Researcher: This site on an ArsR family transcriptional regulator from Euryarchaeota is largely greasy helical surface, broken by a few charges. A binder has to shield those nonpolar side chains from water while accommodating the charged ones.

The target sequence is: MELKKLMENRLLGNPIRLAIMLYLLTRRRVLFKDLQNVLEITPGNLDSHLKSLEEYNYIKRGKILADRPRTAIEITENGVQELVRYMEMLKETLGMSTKI

The starting minibinder, of 87 residues, is: MLSKKEAEKKLKSAKKAMNQYAKLLAKIFGIKEESKDFQKALKEAEKEIEKLVKKHPGFSEKDVEAGGTLIGVYIMLEVARRAIRRQ

Co-folded model of the target and the binder:
């Protein structure tokens, strides 16, 4: 039952969006291109996922100057809190049924 | 309710999804795929996927794939924790 709830989470139940959030948790700020490369998905697919996360204030976008203006993606404080909560629920759910 | 062929397809799909996702997470966390910890974790994850499919005959192929990726997340978080504790 609880595993199904984790799988059905509107935002983090999607493995691509979960991977985006985990990547951002371990980094301060990443470029759109870095996410696309690590995830190996199309730009349109990535943009759709980022829009969903941004809609719920899990991430924010900004511009940074490199060789040219580039879109940077950052996790928000709300995004960190929700991701940590999700991972705690996951550990609780699987830790009771798994031995690693 | 599940035919043997359907159960085998779900297992194969879930294991593939878990393996692909675990490799992605290894890249994210800086964990070497050839390490003993990673390989041991993958084998344990495959056993958990077998349990998942048996416990949830009503899960769709997508559901077991999603379950497989979540097992992958849990496994990789534990590998990362062990690496930190060795320091």
């Amino acid at each position: 039952m609880e595993l199904k709830k984790l799988m059905e989470n509107r935002l983090l139940g999607n493995p691509i969006r979960l991977a985006i959030m985990l990547y951002l948790l371990t980094r301060r700020r990443v470029l759109f291109k870095d996410l696309q490369n690590v995830l190996e998905i199309t730009p349109g697919n990535l943009d759709s996922h980022l829009k969903s996360l941004e809609e719920y204030n899990y991430i924010k976008r900004g511009k940074i100057l490199a060789d040219r203006p580039r879109t940077a993606i950052e996790i928000t404080e709300n995004g960190v809190q929700e991701l940590v909560r999700y991972m705690e629920m996951l550990k609780e759910t699987l830790g009771m049924s798994t031995k690693i | 309710m599940l035919s043997k062929k359907e159960a085998e397809k779900k297992l194969k799909s879930a294991k593939k999804a878990m393996n692909q996702y675990a490799k992605l997470l290894a890249k994210i966390f800086g964990i070497k795929e050839e390490s003993k910890d990673f390989q041991k974790a993958l084998k344990e994850a495959e056993k958990e996927i077998e349990k998942l499919v048996k416990k949830h005959p009503g899960f769709s192929e997508k559901d077991v794939e999603a379950g497989g990726t979540l097992i992958g997340v849990y496994i990789m978080l534990e590998v990362a924790r062990r690496a930190i504790r060795r320091q």

Modeller: The structures and outcomes we discuss are computed by a model, so they are plausible but untested by experiment. Each design is compared with the incumbent, the best so far.

Researcher: What does R81Y do, in the binder's third helix?

Modeller: R81 has no steady contact with the target. The predicted effect is neutral, and the starting design remains the incumbent. Tyrosine finds no lasting partner either, which probably explains the indifference.

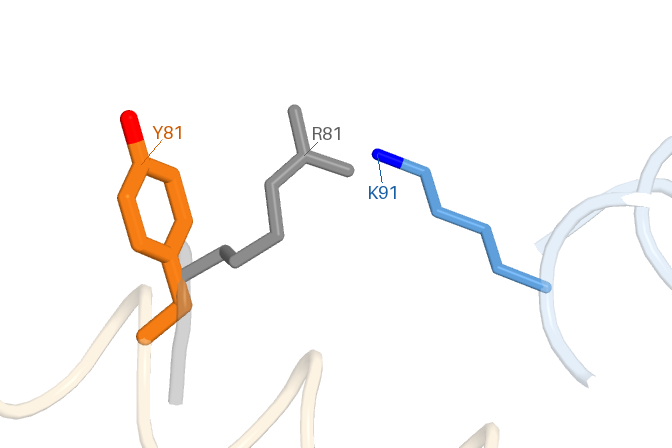
R81Y near target K91, with the old side chain gray, the new one orange and target residues blue. Each close-up shows one of several predicted models, with close polar atoms joined by dashes; only those that persist from model to model count as bonds in the text.

Researcher: And I71L, in the same helix?

Modeller: I71 rests against target L94. The predicted effect is strongly negative, leaving no reliable placement of the binder. Leucine is similarly greasy, so the position of the branch may be what matters.

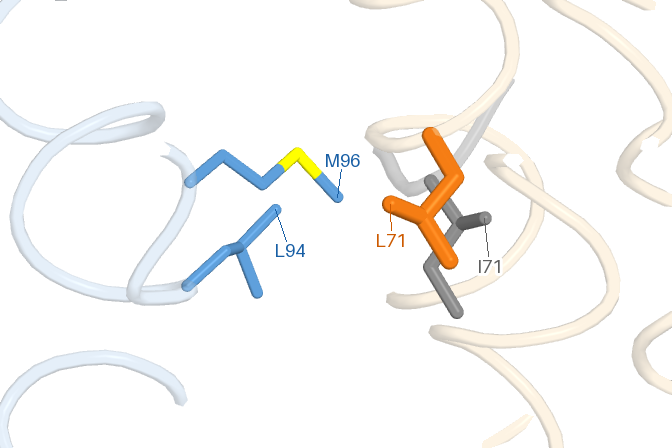
I71L beside target L94 and M96.

Researcher: What about Y74F, a turn further along?

Modeller: Y74 lies against target K91 and L94. Removing its hydroxyl has a large negative predicted effect, and the binding arrangement becomes uncertain. Y74 shows no hydrogen bond to the target, so its contacts don't explain this.

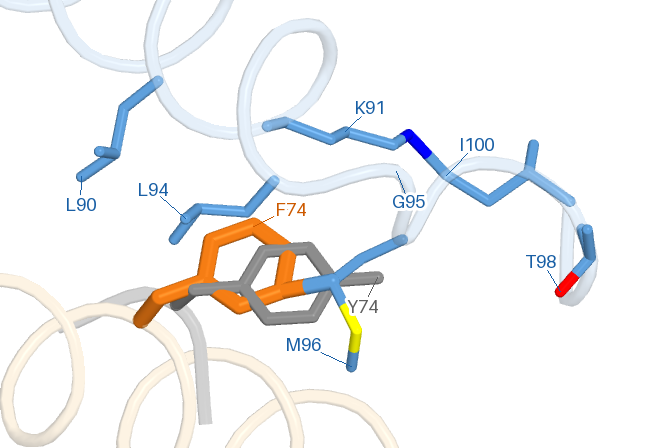
Y74F among target L90, K91, L94 and M96.

Researcher: How does Y74M fare?

Modeller: A flexible chain replaces the ring touching target K91 and L94. The predicted effect is sharply negative, with no dependable complex. Nonpolar character alone seems insufficient here.

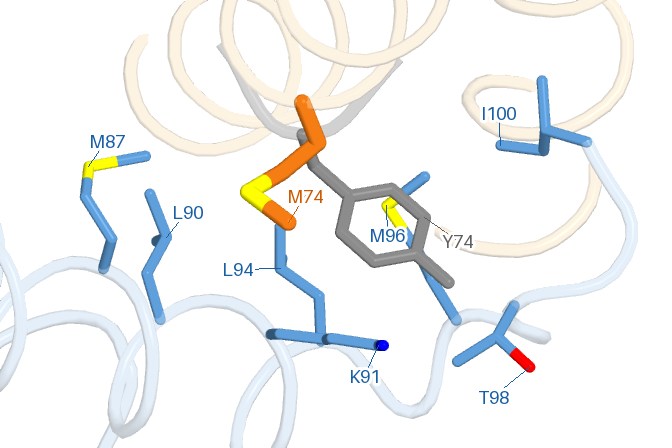
Y74M among target M87, L90, K91 and L94.

Researcher: What happens with L70F, also in the third helix?

Modeller: L70 nestles among target L6, M7, Y86 and L90. The predicted effect is strongly negative, and the binder cannot be placed with confidence. A rigid ring may be too bulky for that hollow.

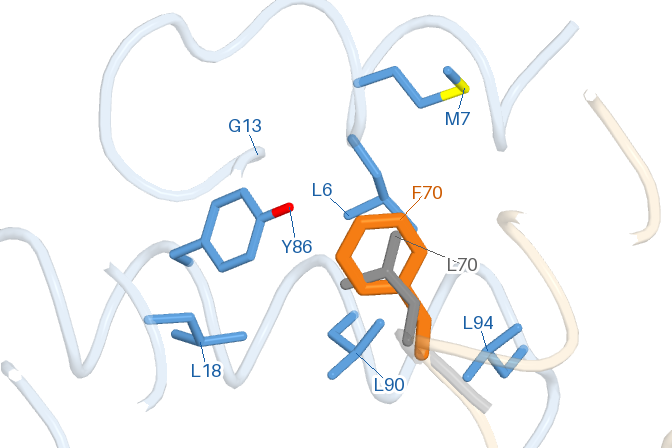
L70F with target L6, M7, Y86 and L90.

Researcher: And R81L?

Modeller: This replaces the arginine that lacks a steady target partner. The predicted effect is neutral, so the incumbent stays. Leucine, like tyrosine, makes no consistent contact, suggesting that this position contributes little.

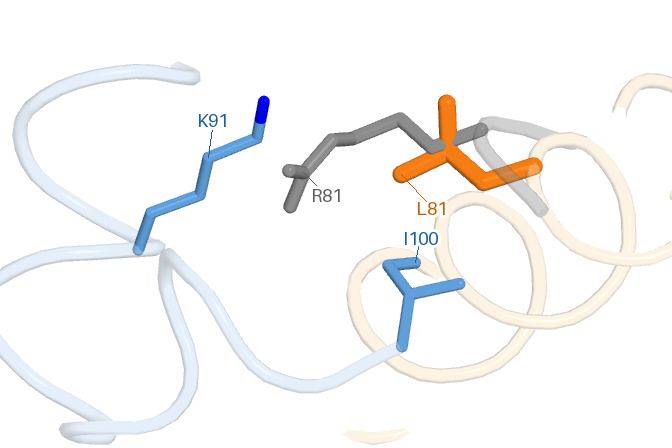
R81L near target K91 and I100.

Researcher: What does K27V do in the binder's first helix?

Modeller: K27 leans on target V38. A large negative effect is predicted, with no trustworthy docking arrangement. Valine may lack the reach of lysine's long chain, and it is also less comfortable in a helix.

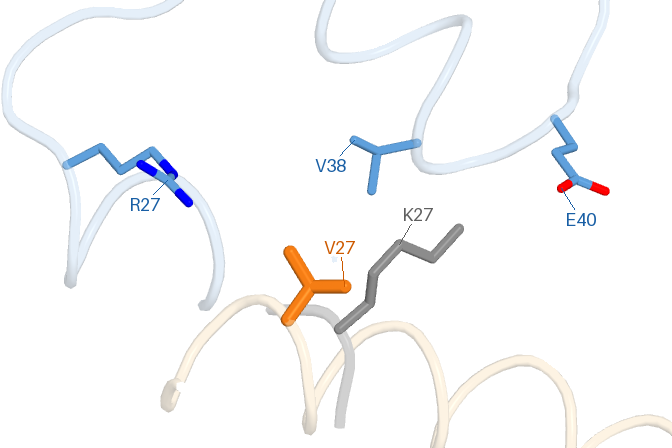
K27V beside target R27, V38 and E40.

Researcher: How about L24V, a turn earlier?

Modeller: L24 covers target V38 and L39. The predicted effect is strongly negative. Valine only grazes those two, although binder I28 picks up target V38. The shorter side chain probably leaves this patch poorly filled.

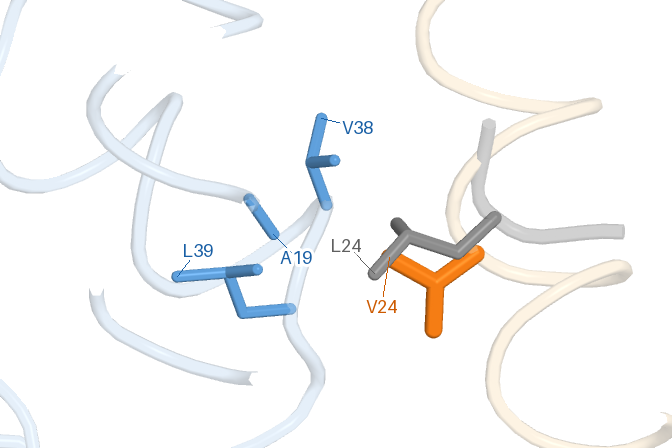
L24V with target A19, V38 and L39.

Researcher: And F59I, in the loop before the third helix?

Modeller: F59 sits against target K4 and M7. Here the predicted effect is heavily negative, and no convincing complex emerges. Isoleucine may be unable to cover the surface that a flat ring spans.

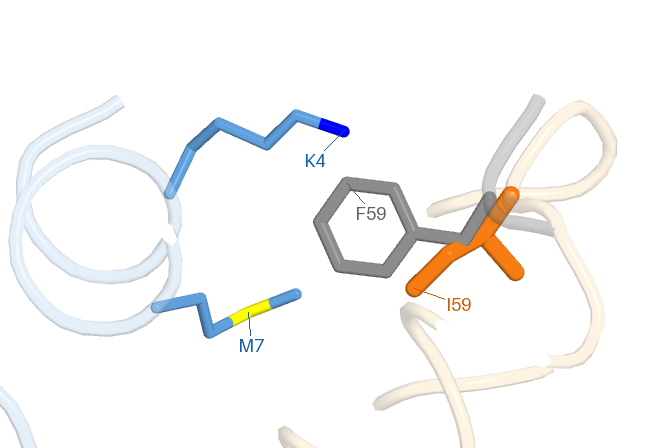
F59I, laid onto the earlier design's pose, beside target K4 and M7.

Researcher: What comes of I28V, in the first helix?

Modeller: I28 touches target Y23, and its backbone hydrogen bonds to target R27. The predicted effect is strongly negative. Valine keeps both interactions, while binder L25 gains target A19 and binder K27 loses target V38. That loss may matter, but the contacts don't clearly explain so large a drop.

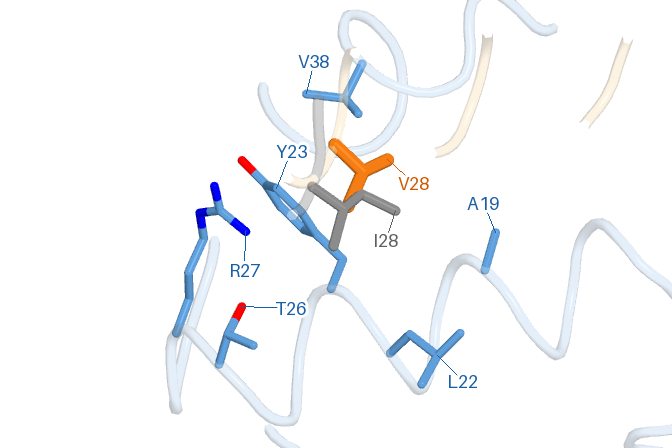
I28V among target A19, Y23, R27 and V38.

Researcher: What about Y74L?

Modeller: Leucine replaces the tyrosine on target K91 and L94. The predicted effect is severely negative, leaving the binder's placement unresolved. Taken with phenylalanine and methionine, this suggests that the position needs the whole tyrosine, ring and hydroxyl together.

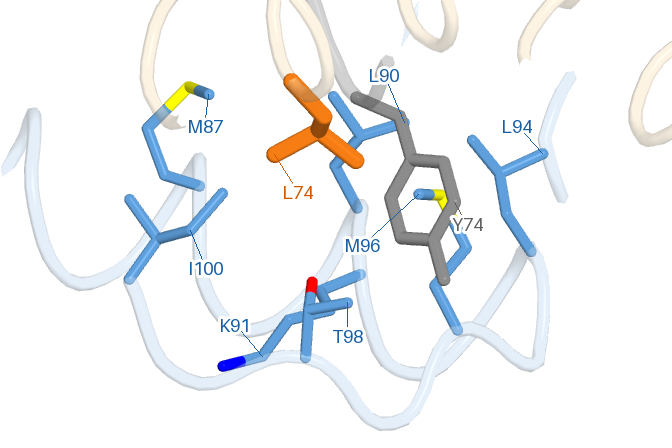
Y74L with target L90, K91, L94 and M96.

Researcher: And I28L?

Modeller: This changes the branching of the residue that meets target Y23 and R27. The predicted effect is negative. Leucine touches target A19, Y23 and V38, but the backbone hydrogen bond to R27 is gone. Broader contact apparently fails to make up for the altered fit.

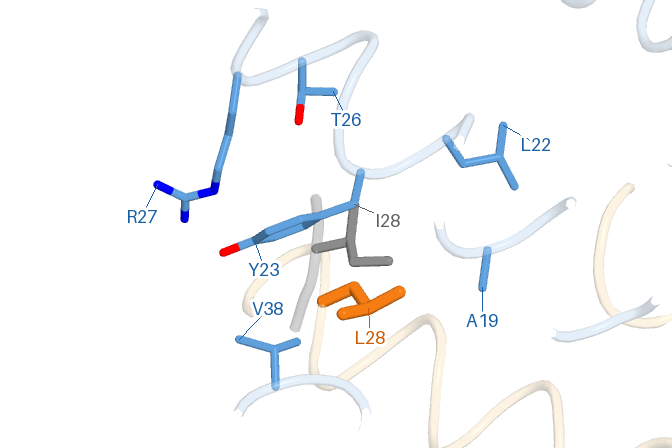
I28L among target A19, Y23, R27 and V38.

Researcher: How does L77Y fare, in the third helix?

Modeller: L77 contacts target M87. The predicted effect is positive, and this design becomes the incumbent. Tyrosine keeps M87 and also reaches target L22, so it plausibly helps by bridging two target helices.

Elsewhere, binder L25, I28 and E48 gain target L22, V38 and M96, respectively. Binder Y21 loses its hydrogen bond to the backbone of target P15, and binder L70 and V73 lose target Y86 and L90, respectively. This wider resettling may contribute too.

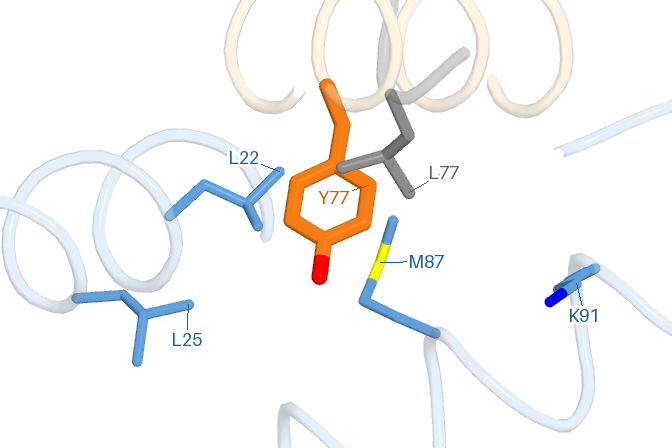
L77Y with target L22, L25, M87 and K91.

Researcher: With Y77 in place, what does V73Y do a turn away?

Modeller: V73 now rests on target L18. The mutation's predicted effect is negative. Tyrosine touches target P15, L18 and A19 and hydrogen bonds to the P15 backbone, but binder T69 loses target P15 and binder Y74 loses target L94. The added bulk seems to win contacts at its neighbours' expense.

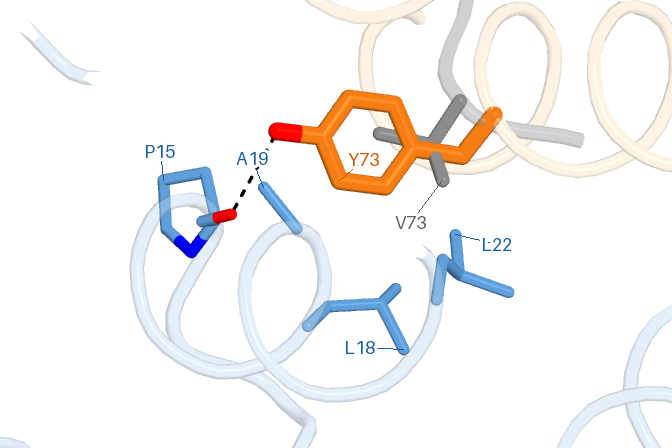
V73Y beside target P15, L18, A19 and L22.

Researcher: What does I28V do on this incumbent?

Modeller: Here I28 contacts target A19, Y23 and V38. The predicted effect is neutral, and isoleucine stays. Valine retains only Y23, while binder L25 picks up target A19, perhaps compensating. The same mutation is very costly without Y77, so its effect appears to depend on the surrounding fit.

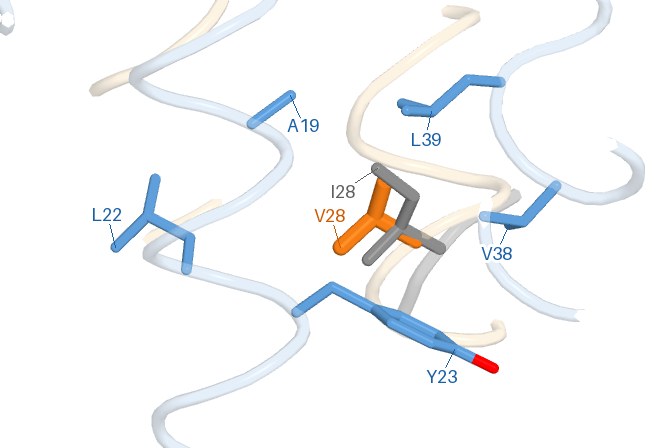
I28V with target A19, L22, Y23 and V38.

Researcher: And G67A, in the third helix?

Modeller: G67 only brushes target M7. A positive effect is predicted, so A67 joins Y77 in the incumbent. Alanine lightly touches target L3 and M7, which explains little by itself. It may steady the helix, being less flexible than glycine, or fill a small gap.

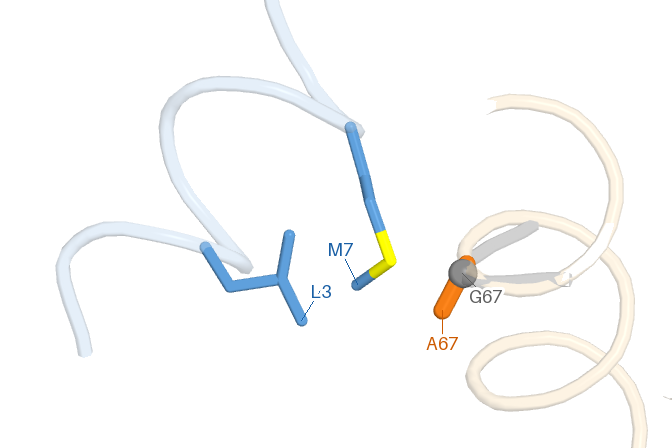
G67A near target L3 and M7.

Researcher: What about D63M, a turn earlier?

Modeller: D63 forms a salt bridge with target K4. The predicted effect is strongly negative, with no credible bound arrangement. Methionine cannot pair with that charge, which is the likely cause.

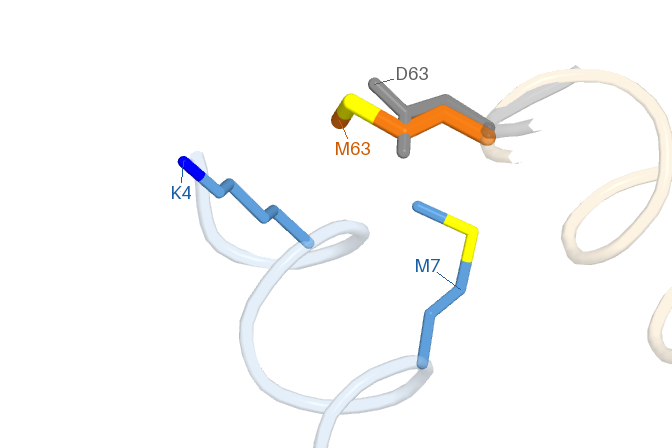
D63M beside target K4 and M7.

Researcher: How does L25F fare, in the binder's first helix?

Modeller: Binder L25 lies against target L22. The predicted effect is negative. Phenylalanine spreads over target L18, A19 and L22, while binder I75 trades target I100 for T98. The ring may nudge the binder out of its better fit, though the contacts leave this unsettled.

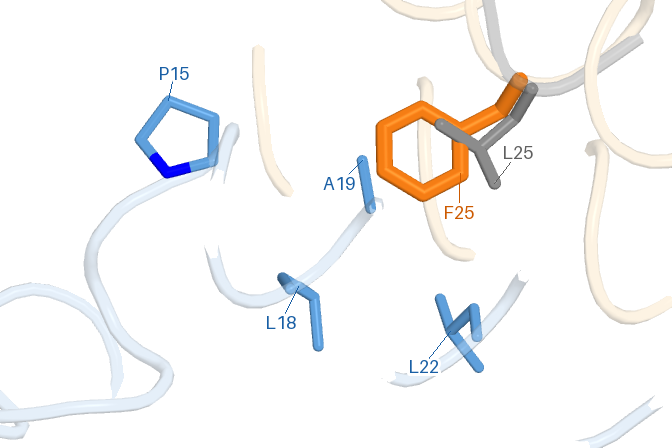
L25F among target P15, L18, A19 and L22.

Researcher: Which design is best overall?

Modeller: The one carrying L77Y and G67A. Relative to the start, their combined predicted effect is strongly positive, and the interface is modelled with confidence.

Its sequence is: MLSKKEAEKKLKSAKKAMNQYAKLLAKIFGIKEESKDFQKALKEAEKEIEKLVKKHPGFSEKDVEAAGTLIGVYIMYEVARRAIRRQ

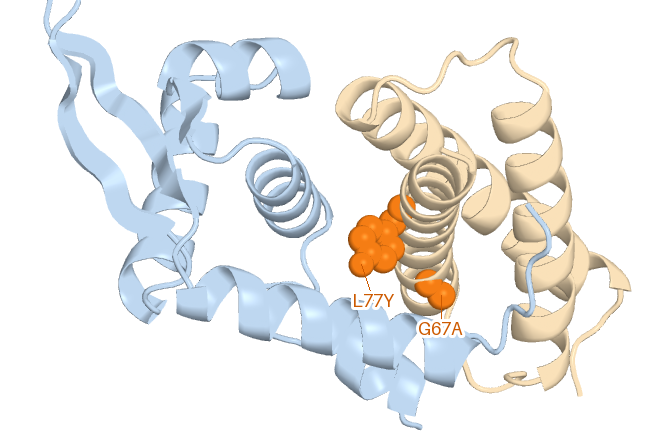
The whole final complex, with the target pale blue, the binder pale orange and the side chains from G67A and L77Y as orange spheres.

Researcher: So what does this target want from a binder?

Modeller: The predictions favor closely fitted nonpolar packing along the binder's third helix. That means leucine at 70 against target L6, M7 and L90, isoleucine at 71 against target L94, and tyrosine at 74 against target L90, K91, L94 and M96. They also favor tyrosine at 77, spanning target L22 and M87, and alanine over glycine at 67.

In the first helix, they favor leucines at 24 and 25 for target L39 and L22, with isoleucine the safest choice at 28 against target A19 and Y23. Lysine suits 27, where in the best design it hydrogen bonds to the backbone of target V38 and pairs with target E40. Near the target's amino terminus, they favor binder F59 on target M7 and the acidic binder D63 opposite target K4. Binder position 81 tolerates both replacements tried.

The predictions argue against shortening binder residues 24 or 27, removing the ring at 59 or the charge at 63, swapping isoleucine for leucine at 28 or 71, and replacing tyrosine at 74. They also disfavor the aromatic rings tried at 25, 70 and 73, even where a ring touches more of the target.